Designing a minibinder against phosphoenolpyruvate synthase

The target is phosphoenolpyruvate synthase from a Chloroflexota bacterium, possibly just one domain of it.

Target sequence: MQVAWLGEPESFDEALVGGKTASLGRLATSFRVPPGFCVDASAFDRLRPALKGDAGARAQLRELVAASYADLASRVGEAEPRVAVRSSAIGEDAADASFAGQHETVLDVGGVEAVIDALLECWRSVSSERATAYRRERGITATPRIAVLVQLCDRFGCDYSRQLHGAQE

Starting binder: EERLKKIIEFLKKKAEESPESILDVLIFLYFDMDSEELEEILEAMEKLAKKNGVSEEKIKIFRELLER

The two are predicted to dock like this:
Amino acid sequence: MQVAWLGEPESFDEALVGGKTASLGRLATSFRVPPGFCVDASAFDRLRPALKGDAGARAQLRELVAASYADLASRVGEAEPRVAVRSSAIGEDAADASFAGQHETVLDVGGVEAVIDALLECWRSVSSERATAYRRERGITATPRIAVLVQLCDRFGCDYSRQLHGAQE
Amino acid sequence: EERLKKIIEFLKKKAEESPESILDVLIFLYFDMDSEELEEILEAMEKLAKKNGVSEEKIKIFRELLER
């Protein structure tokens, strides 16, 4: 319910995983998409107090991520698979919001603690000055929601993503 | 601009090495693209498919699934 695996039915729900994750989930039924899990918007809604240091929320987030990351490790046969941690925007504004997707991909992440840190960084981006100004300009008053995809970063894709990241400087 | 050129050069290299790998790379990169970048890259891919034997049918299916 709080985690959706790419290619499973839960990953098709744009309201929970965001449009880009949902598209990737559909692609996974016909193409070789690297495996990944999405910490969906309902998890964000429940566990966002972790951003303010709430110990209970942090413990639940750790438990959720540790279980899912271990499951990913089992699926790919590696103890600490290297992953990309990517924010996935929720709603119609996401189609126009390259700012929401561009700044919140953390590449080549290994280990549960690093995944948690990257996930929290993606969650913080929802309240950035740019995101807040964008919502204000468009009259959006709904509380923002975000999903975060944690996806295997195979050597091939990870190397290219690093090259692309350097070009963005 | 420079990013887009690097993406296209990388895709050209992969099409020569292993035509099937080009879709794997695109699937990984598409997440970070806006719609205009994606359209330009898909156009370049269609040309590469014709030139290097990359499956044109797979590119059409890929585009259809993205554009839900």
């Amino acid at each position: 319910m709080q985690v959706a695996w790419l290619g499973e039915p839960e990953s098709f729900d744009e309201a929970l995983v965001g449009g880009k994750t949902a598209s990737l989930g559909r692609l996974a039924t016909s193409f070789r998409v690297p495996p990944g899990f999405c910490v969906d918007a309902s998890a964000f809604d429940r566990l966002r107090p972790a951003l303010k240091g709430d110990a209970g929320a942090r413990a639940q987030l750790r438990e959720l991520v540790a279980a899912s990351y271990a499951d990913l490790a089992s699926r790919v046969g590696e103890a600490e698979p290297r992953v990309a941690v990517r924010s996935s925007a929720i709603g119609e504004d996401a189609a126009d919001a390259s700012f929401a997707g561009q700044h919140e991909t953390v590449l080549d992440v290994g280990g549960v603690e690093a995944v948690i840190d990257a996930l929290l960084e993606c969650w913080r981006s929802v309240s950035s000055e740019r995101a807040t100004a964008y919502r204000r300009e468009r009259g959006i008053t709904a509380t923002p929601r975000i999903a975060v995809l944690v996806q295997l970063c195979d050597r091939f894709g990870c190397d290219y993503s690093r090259q692309l990241h350097g070009a963005q400087e | 601009e420079e990013r887009l050129k690097k993406i296209i050069e990388f895709l050209k290299k992969k099409a020569e090495e292993s035509p099937e790998s080009i879709l794997d790379v695109l699937i990984f990169l598409y997440f970070d693209m806006d719609s205009e970048e994606l359209e330009e890259i898909l156009e370049a891919m269609e040309k590469l498919a014709k030139k290097n034997g990359v499956s044109e049918e797979k590119i059409k299916i890929f585009r259809e699934l993205l554009e839900r």

Every structure and change in binding described here is a prediction, not a measurement.

The first round edits the binder from F to E at position 10, in helix 1, where the ring rests against the target's Y160. Under this variant, interaction is predicted to be heavily disfavoured. The binder cannot be placed reliably, so its contacts are unknown, but a carboxylate is probably a poor partner for that aromatic surface. The starting design remains the baseline.

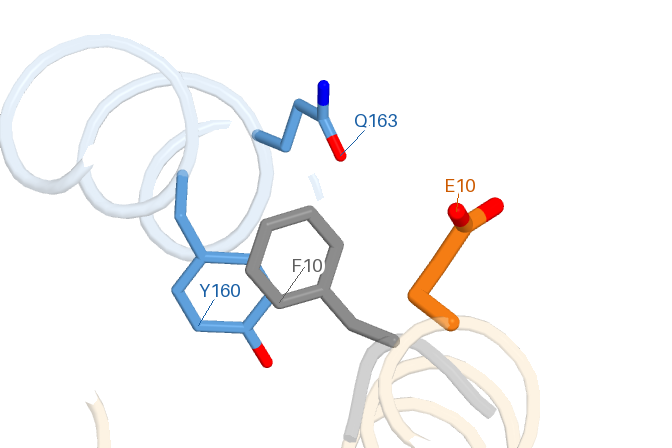
F to E at position 10, overlaid on the earlier pose near target Y160 and Q163, with the old side chain gray, the new orange and target residues blue. Each close-up shows one of several predicted models, with close polar atoms joined by dashes; a bond that most other predictions lack is treated as absent in the text.

Round 2 tries L to M at position 29, in helix 2, another residue lying against target Y160. This binder is a comparable predicted hit to the baseline. Methionine keeps the contact, suggesting that either hydrophobic chain serves. The leucine stays.

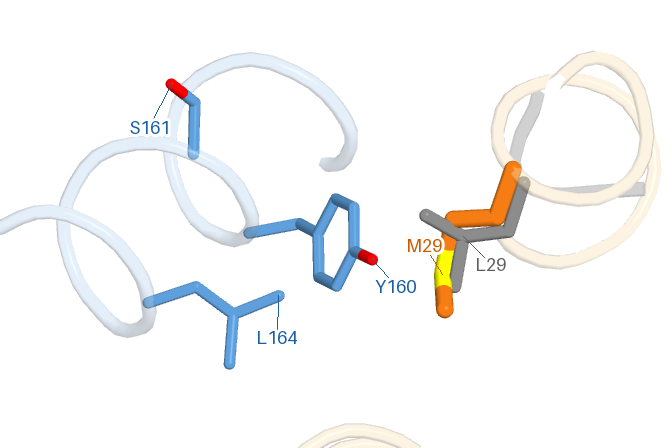
L to M at position 29, with target Y160, S161 and L164.

Round 3 makes K to F at position 58, in helix 4, where the lysine grazes target F31. The predicted interaction suffers, and the edit is dropped. No dependable pose emerges to explain why, though a rigid ring may fit this edge less well than a flexible, charged chain.

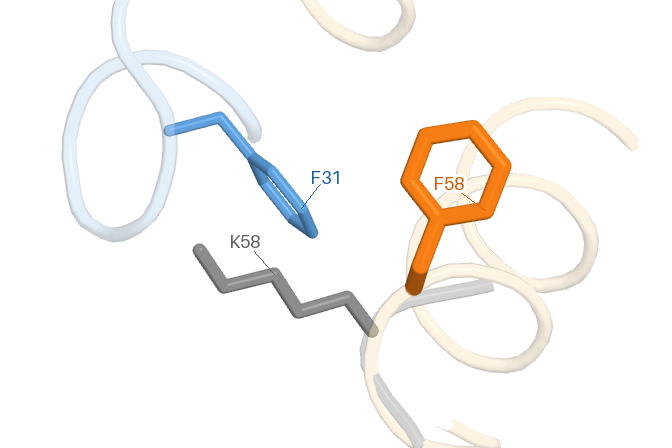
K to F at position 58, overlaid on the earlier pose beside target F31.

Round 4 combines R to F at position 3 with I to V at position 61. The old residues meet target L164 and F31, respectively. With both applied, modelled binding persists essentially unchanged. Each replacement keeps its partner, presumably because it still offers nonpolar surface. Neither is adopted.

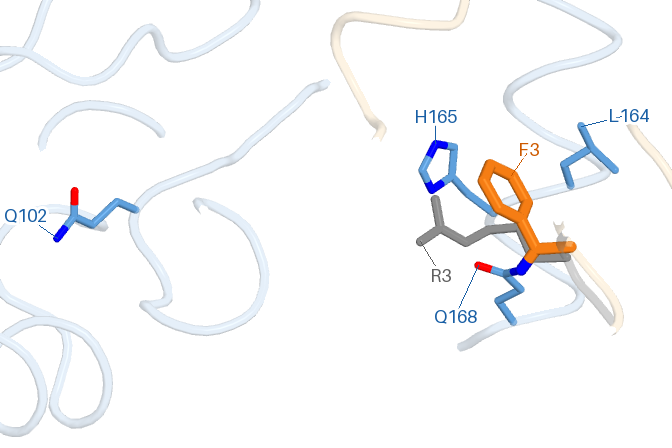
R to F at position 3, with target L164, H165 and Q168.

Round 5 tests K to A at position 14, where the lysine leans on target F156. Under this variant, interaction is predicted to be favoured. Alanine makes no lasting contact itself, but binder F10 gains target Q163 and L164, and binder V25 gains target Y160, while some other contacts lapse. Removing a long chain may let the helices settle differently. This becomes the baseline.

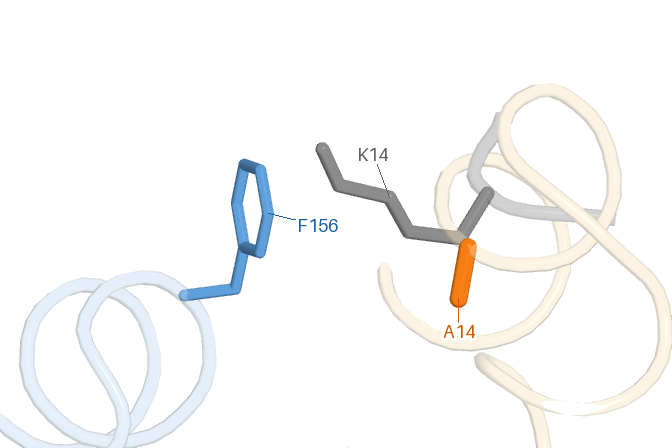
K to A at position 14, beside target F156.

Round 6 pairs F to M at position 31 with I to G at position 41. Binder F31 sits among target K20, L24, R86, S88 and L149 and makes a backbone hydrogen bond to K20; binder I41, in helix 3, has no regular target partner. The result is a stronger predicted hit than the baseline, and both edits carry forward. M31 keeps those neighbours without the hydrogen bond, and G41 stays off the interface. Flexible methionine may fit the pocket more easily, but its share of the gain is unknown.

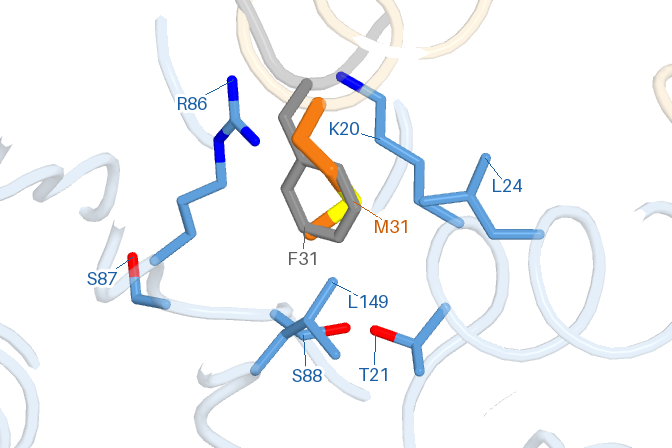
F to M at position 31, among target K20, L24, R86, S88 and L149.

Round 7 brings K to R at position 6 and D to S at loop position 34. The lysine lies against target A167, and the aspartate skims target K20, A95 and S98. The predicted interaction benefits, so both join the baseline. R6 only brushes target Q163, L164 and A167, and S34 finds no consistent partner here. The contacts do not explain the gain.

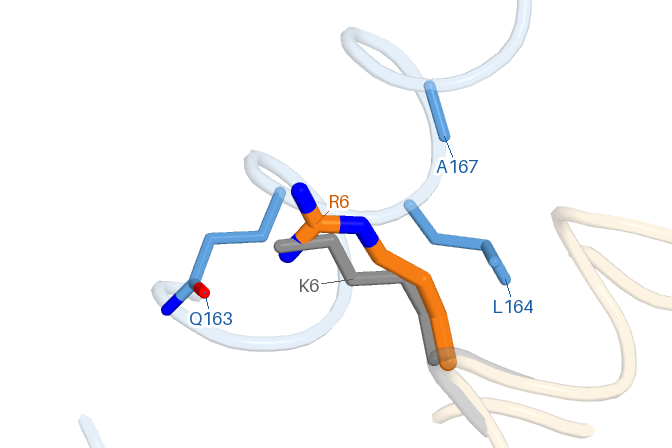
K to R at position 6, near target Q163, L164 and A167.

Round 8 makes F to H at position 10 and D to E at position 24. Binder F10 contacts target Y160 and Q163, while binder D24 forms salt bridges with target R32 and R155. When these are applied, binding is expected to weaken. H10 keeps its neighbours and adds a hydrogen bond to the Y160 backbone, but E24 loses both bridges, merely resting against R32. The longer acid may misplace its charge, and a more polar residue 10 may also cost something, as in round 1. Both are discarded.

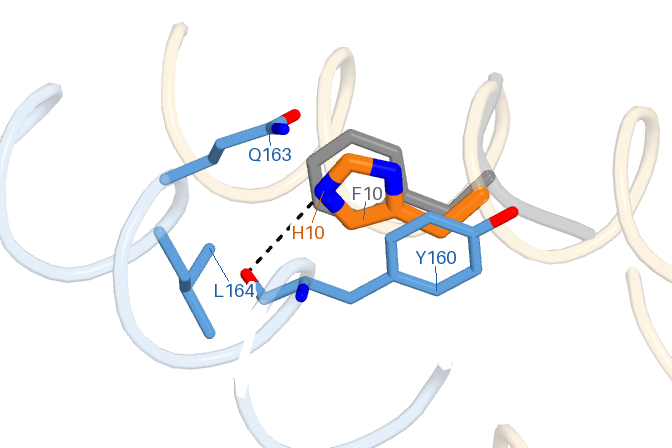
F to H at position 10, with target Y160, Q163 and L164.

Round 9 tries K to R at position 58 and R to Q at position 68. The lysine now lies against target F31, and the terminal arginine against target R26. Interaction is predicted to be favoured, and the pair enters the baseline. Both contacts survive, and R58 adds a hydrogen bond to the backbone of target S30, which the phenylalanine side chain of round 3 could not offer. Q68 also removes a positive charge beside a target arginine. Either could contribute.

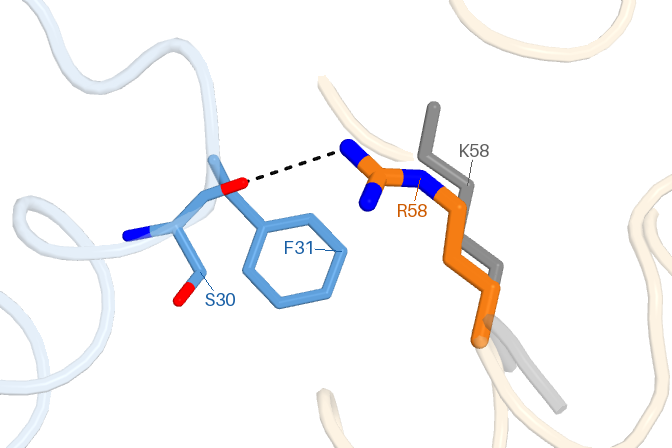
K to R at position 58, with target S30 and F31.

Round 10 combines E to A at position 2 with E to R at position 17. Binder E2 just reaches target Q168, and binder E17 forms a salt bridge with target R155. This binder is a comparable predicted hit, so the baseline holds. A2 remains marginal, while R17 lies against target F156 and hydrogen-bonds to Y160, perhaps making up for the lost bridge.

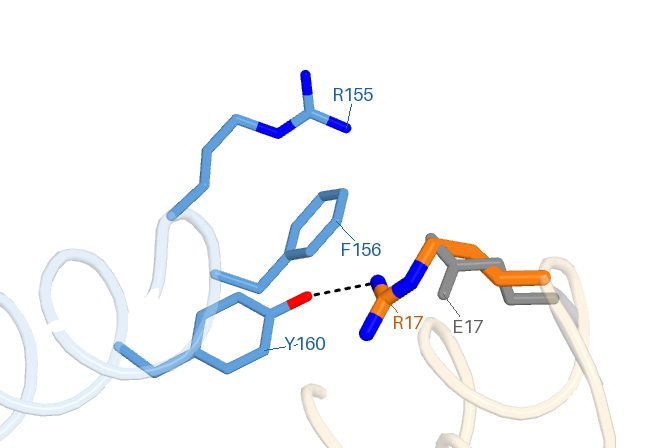
E to R at position 17, with target R155, F156 and Y160.

Round 11 tests F to M at position 62 and E to W at position 67. The phenylalanine touches target L27 and F31; the glutamate grazes target R26. The predicted interaction suffers, and neither edit is kept. M62 loses L27, W67 finds no stable partner, and binder R58 and L65 lose hydrogen bonds to the target. Helix 4 may sit less snugly without the ring at 62.

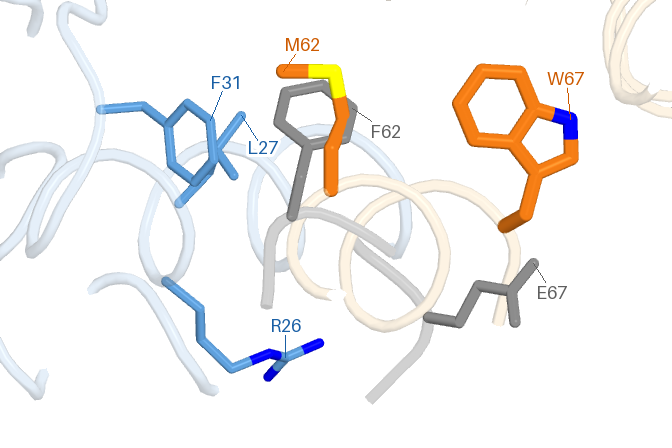
F to M at position 62 and E to W at position 67, with target R26, L27 and F31.

Round 12 makes S to W at position 35 and L to W at position 65. The serine skims target A95 and D96. The leucine contacts target R26, L27 and F31, with a backbone hydrogen bond to R26. With both applied, modelled binding weakens sharply. W35 reaches target K20 and A95, but W65 loses F31, and binder L66 loses its hydrogen bond to R26. Either bulky ring could be crowding the interface. The baseline stands.

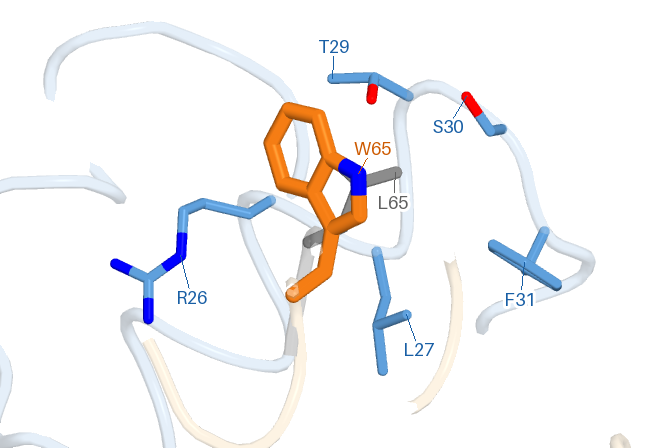
L to W at position 65, with target R26, L27 and F31.

Round 13 pairs S to D at position 35, lightly touching target A95 and D96, with Q to M at position 68, against target R26. Predicted interaction is largely unaffected, and neither is adopted. D35 still grazes A95 and M68 keeps R26, so these peripheral positions seem to allow some variety.

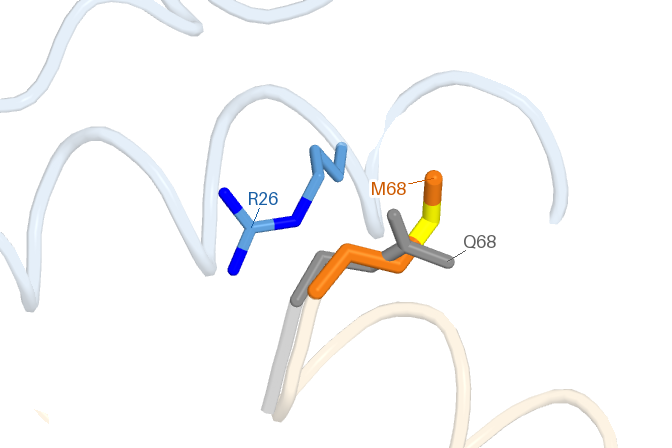
Q to M at position 68, beside target R26.

Round 14 tries E to S at position 2, near target Q168, and M to L at position 31, in the pocket of target K20, L24, R86, S88 and L149. This is a comparable predicted hit, leaving the baseline in place. Binder L31 no longer reaches S88 or L149, while S2 hydrogen-bonds to the backbone of target A167. These changes may cancel, or both may be minor.

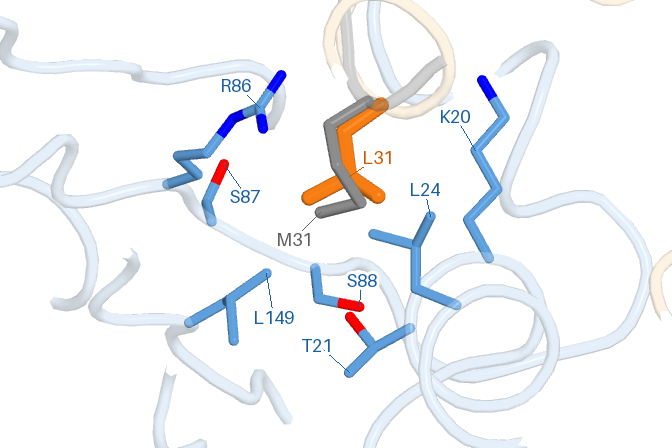
M to L at position 31, among target K20, L24, R86, S88 and L149.

Round 15 combines I to L at position 27 with D to R at position 32. The isoleucine touches target V33. The aspartate forms a salt bridge with target R86 and hydrogen bonds with target S161 and H165. The predicted interaction suffers badly, and both edits are dropped. The new leucine keeps V33 and adds target L27, but binder R32 loses all those polar bonds, only brushing target T105 and H165. Reversing the charge beside R86 is the likelier cause, though it is not tested alone.

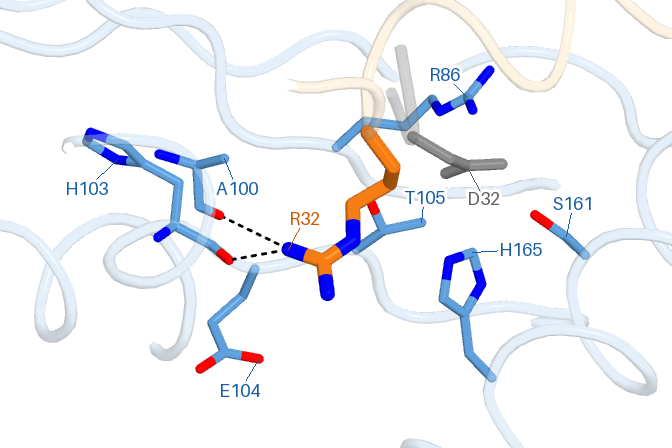
D to R at position 32, with target R86, T105, S161 and H165.

Round 16 makes R to P at position 3 and F to Q at position 62. The arginine lies along target L164 and hydrogen-bonds to its backbone; the phenylalanine meets target L27 and F31. When these are applied, binding is expected to weaken greatly. P3 just skims target Y160 and L164, and Q62 scarcely reaches F31. Proline may disturb helix 1, while glutamine, as round 11 would suggest, probably cannot replace the ring at 62. Neither carries forward.

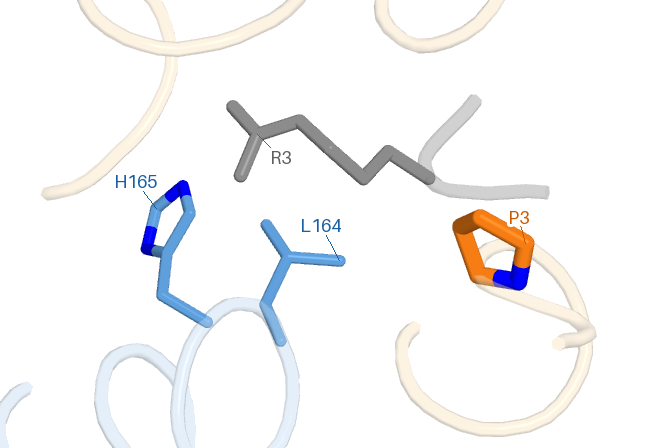
R to P at position 3, with target L164 and H165.

Round 17 tests Y to H at position 30 and L to V at position 66. The tyrosine contacts target K20, S23 and L24, hydrogen-bonding to S23. The leucine touches target L27 and makes backbone hydrogen bonds to target S23 and R26. Under this variant, interaction is predicted to be strongly disfavoured. H30 keeps L24 and the S23 bond but loses K20, and V66 retains only L27. Both smaller residues may leave this surface poorly covered, so the baseline stays.

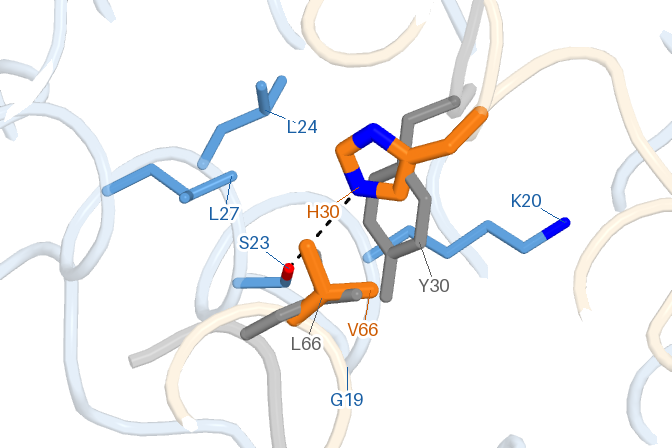
Y to H at position 30 and L to V at position 66, with target K20, S23, L24 and L27.

The best design is the round 9 baseline, carrying R6, A14, M31, S34, G41, R58 and Q68. It has a confidently modelled interface and is predicted to bind far better than the start.

Final binder: EERLKRIIEFLKKAAEESPESILDVLIFLYMDMSSEELEEGLEAMEKLAKKNGVSEERIKIFRELLEQ

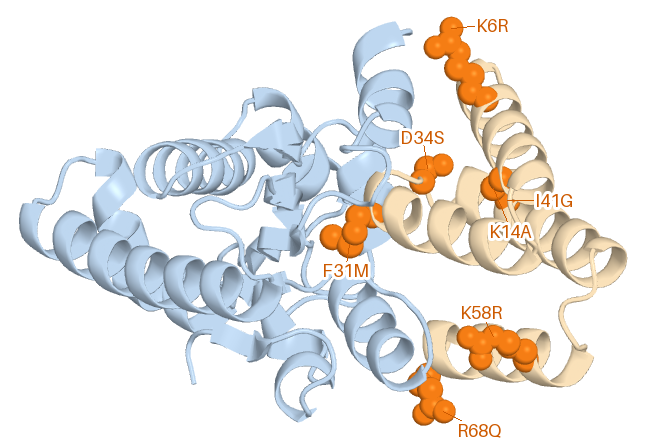
The final complex, with the target pale blue, the binder pale orange and side chains that differ from the start as orange spheres.

The predictions favour a binder whose helix 2 carries the centre of the interface. Binder F28 and Y30 supply aromatic surface, and a hydrophobic residue at 31, here methionine, fills the pocket by target L24 and L149. Short acids suit the target's arginines, with binder D24 facing R32 and R155, and binder D32 facing R86. On one flank, binder F10 and hydrophobic residues at 25 and 29 cover target Y160, with a small alanine favoured at 14. On the other, binder F62, L65 and L66 cover target L27 and F31, with binder R58 bonding at the edge.

The predictions argue against an acid at binder position 10 and phenylalanine at 58. With less certainty, because these edits come in pairs, they also discourage a longer acid at 24, a positive charge at 32, proline at 3, losing the ring at 62, tryptophan at 35 or 65, and smaller residues at 30 or 66.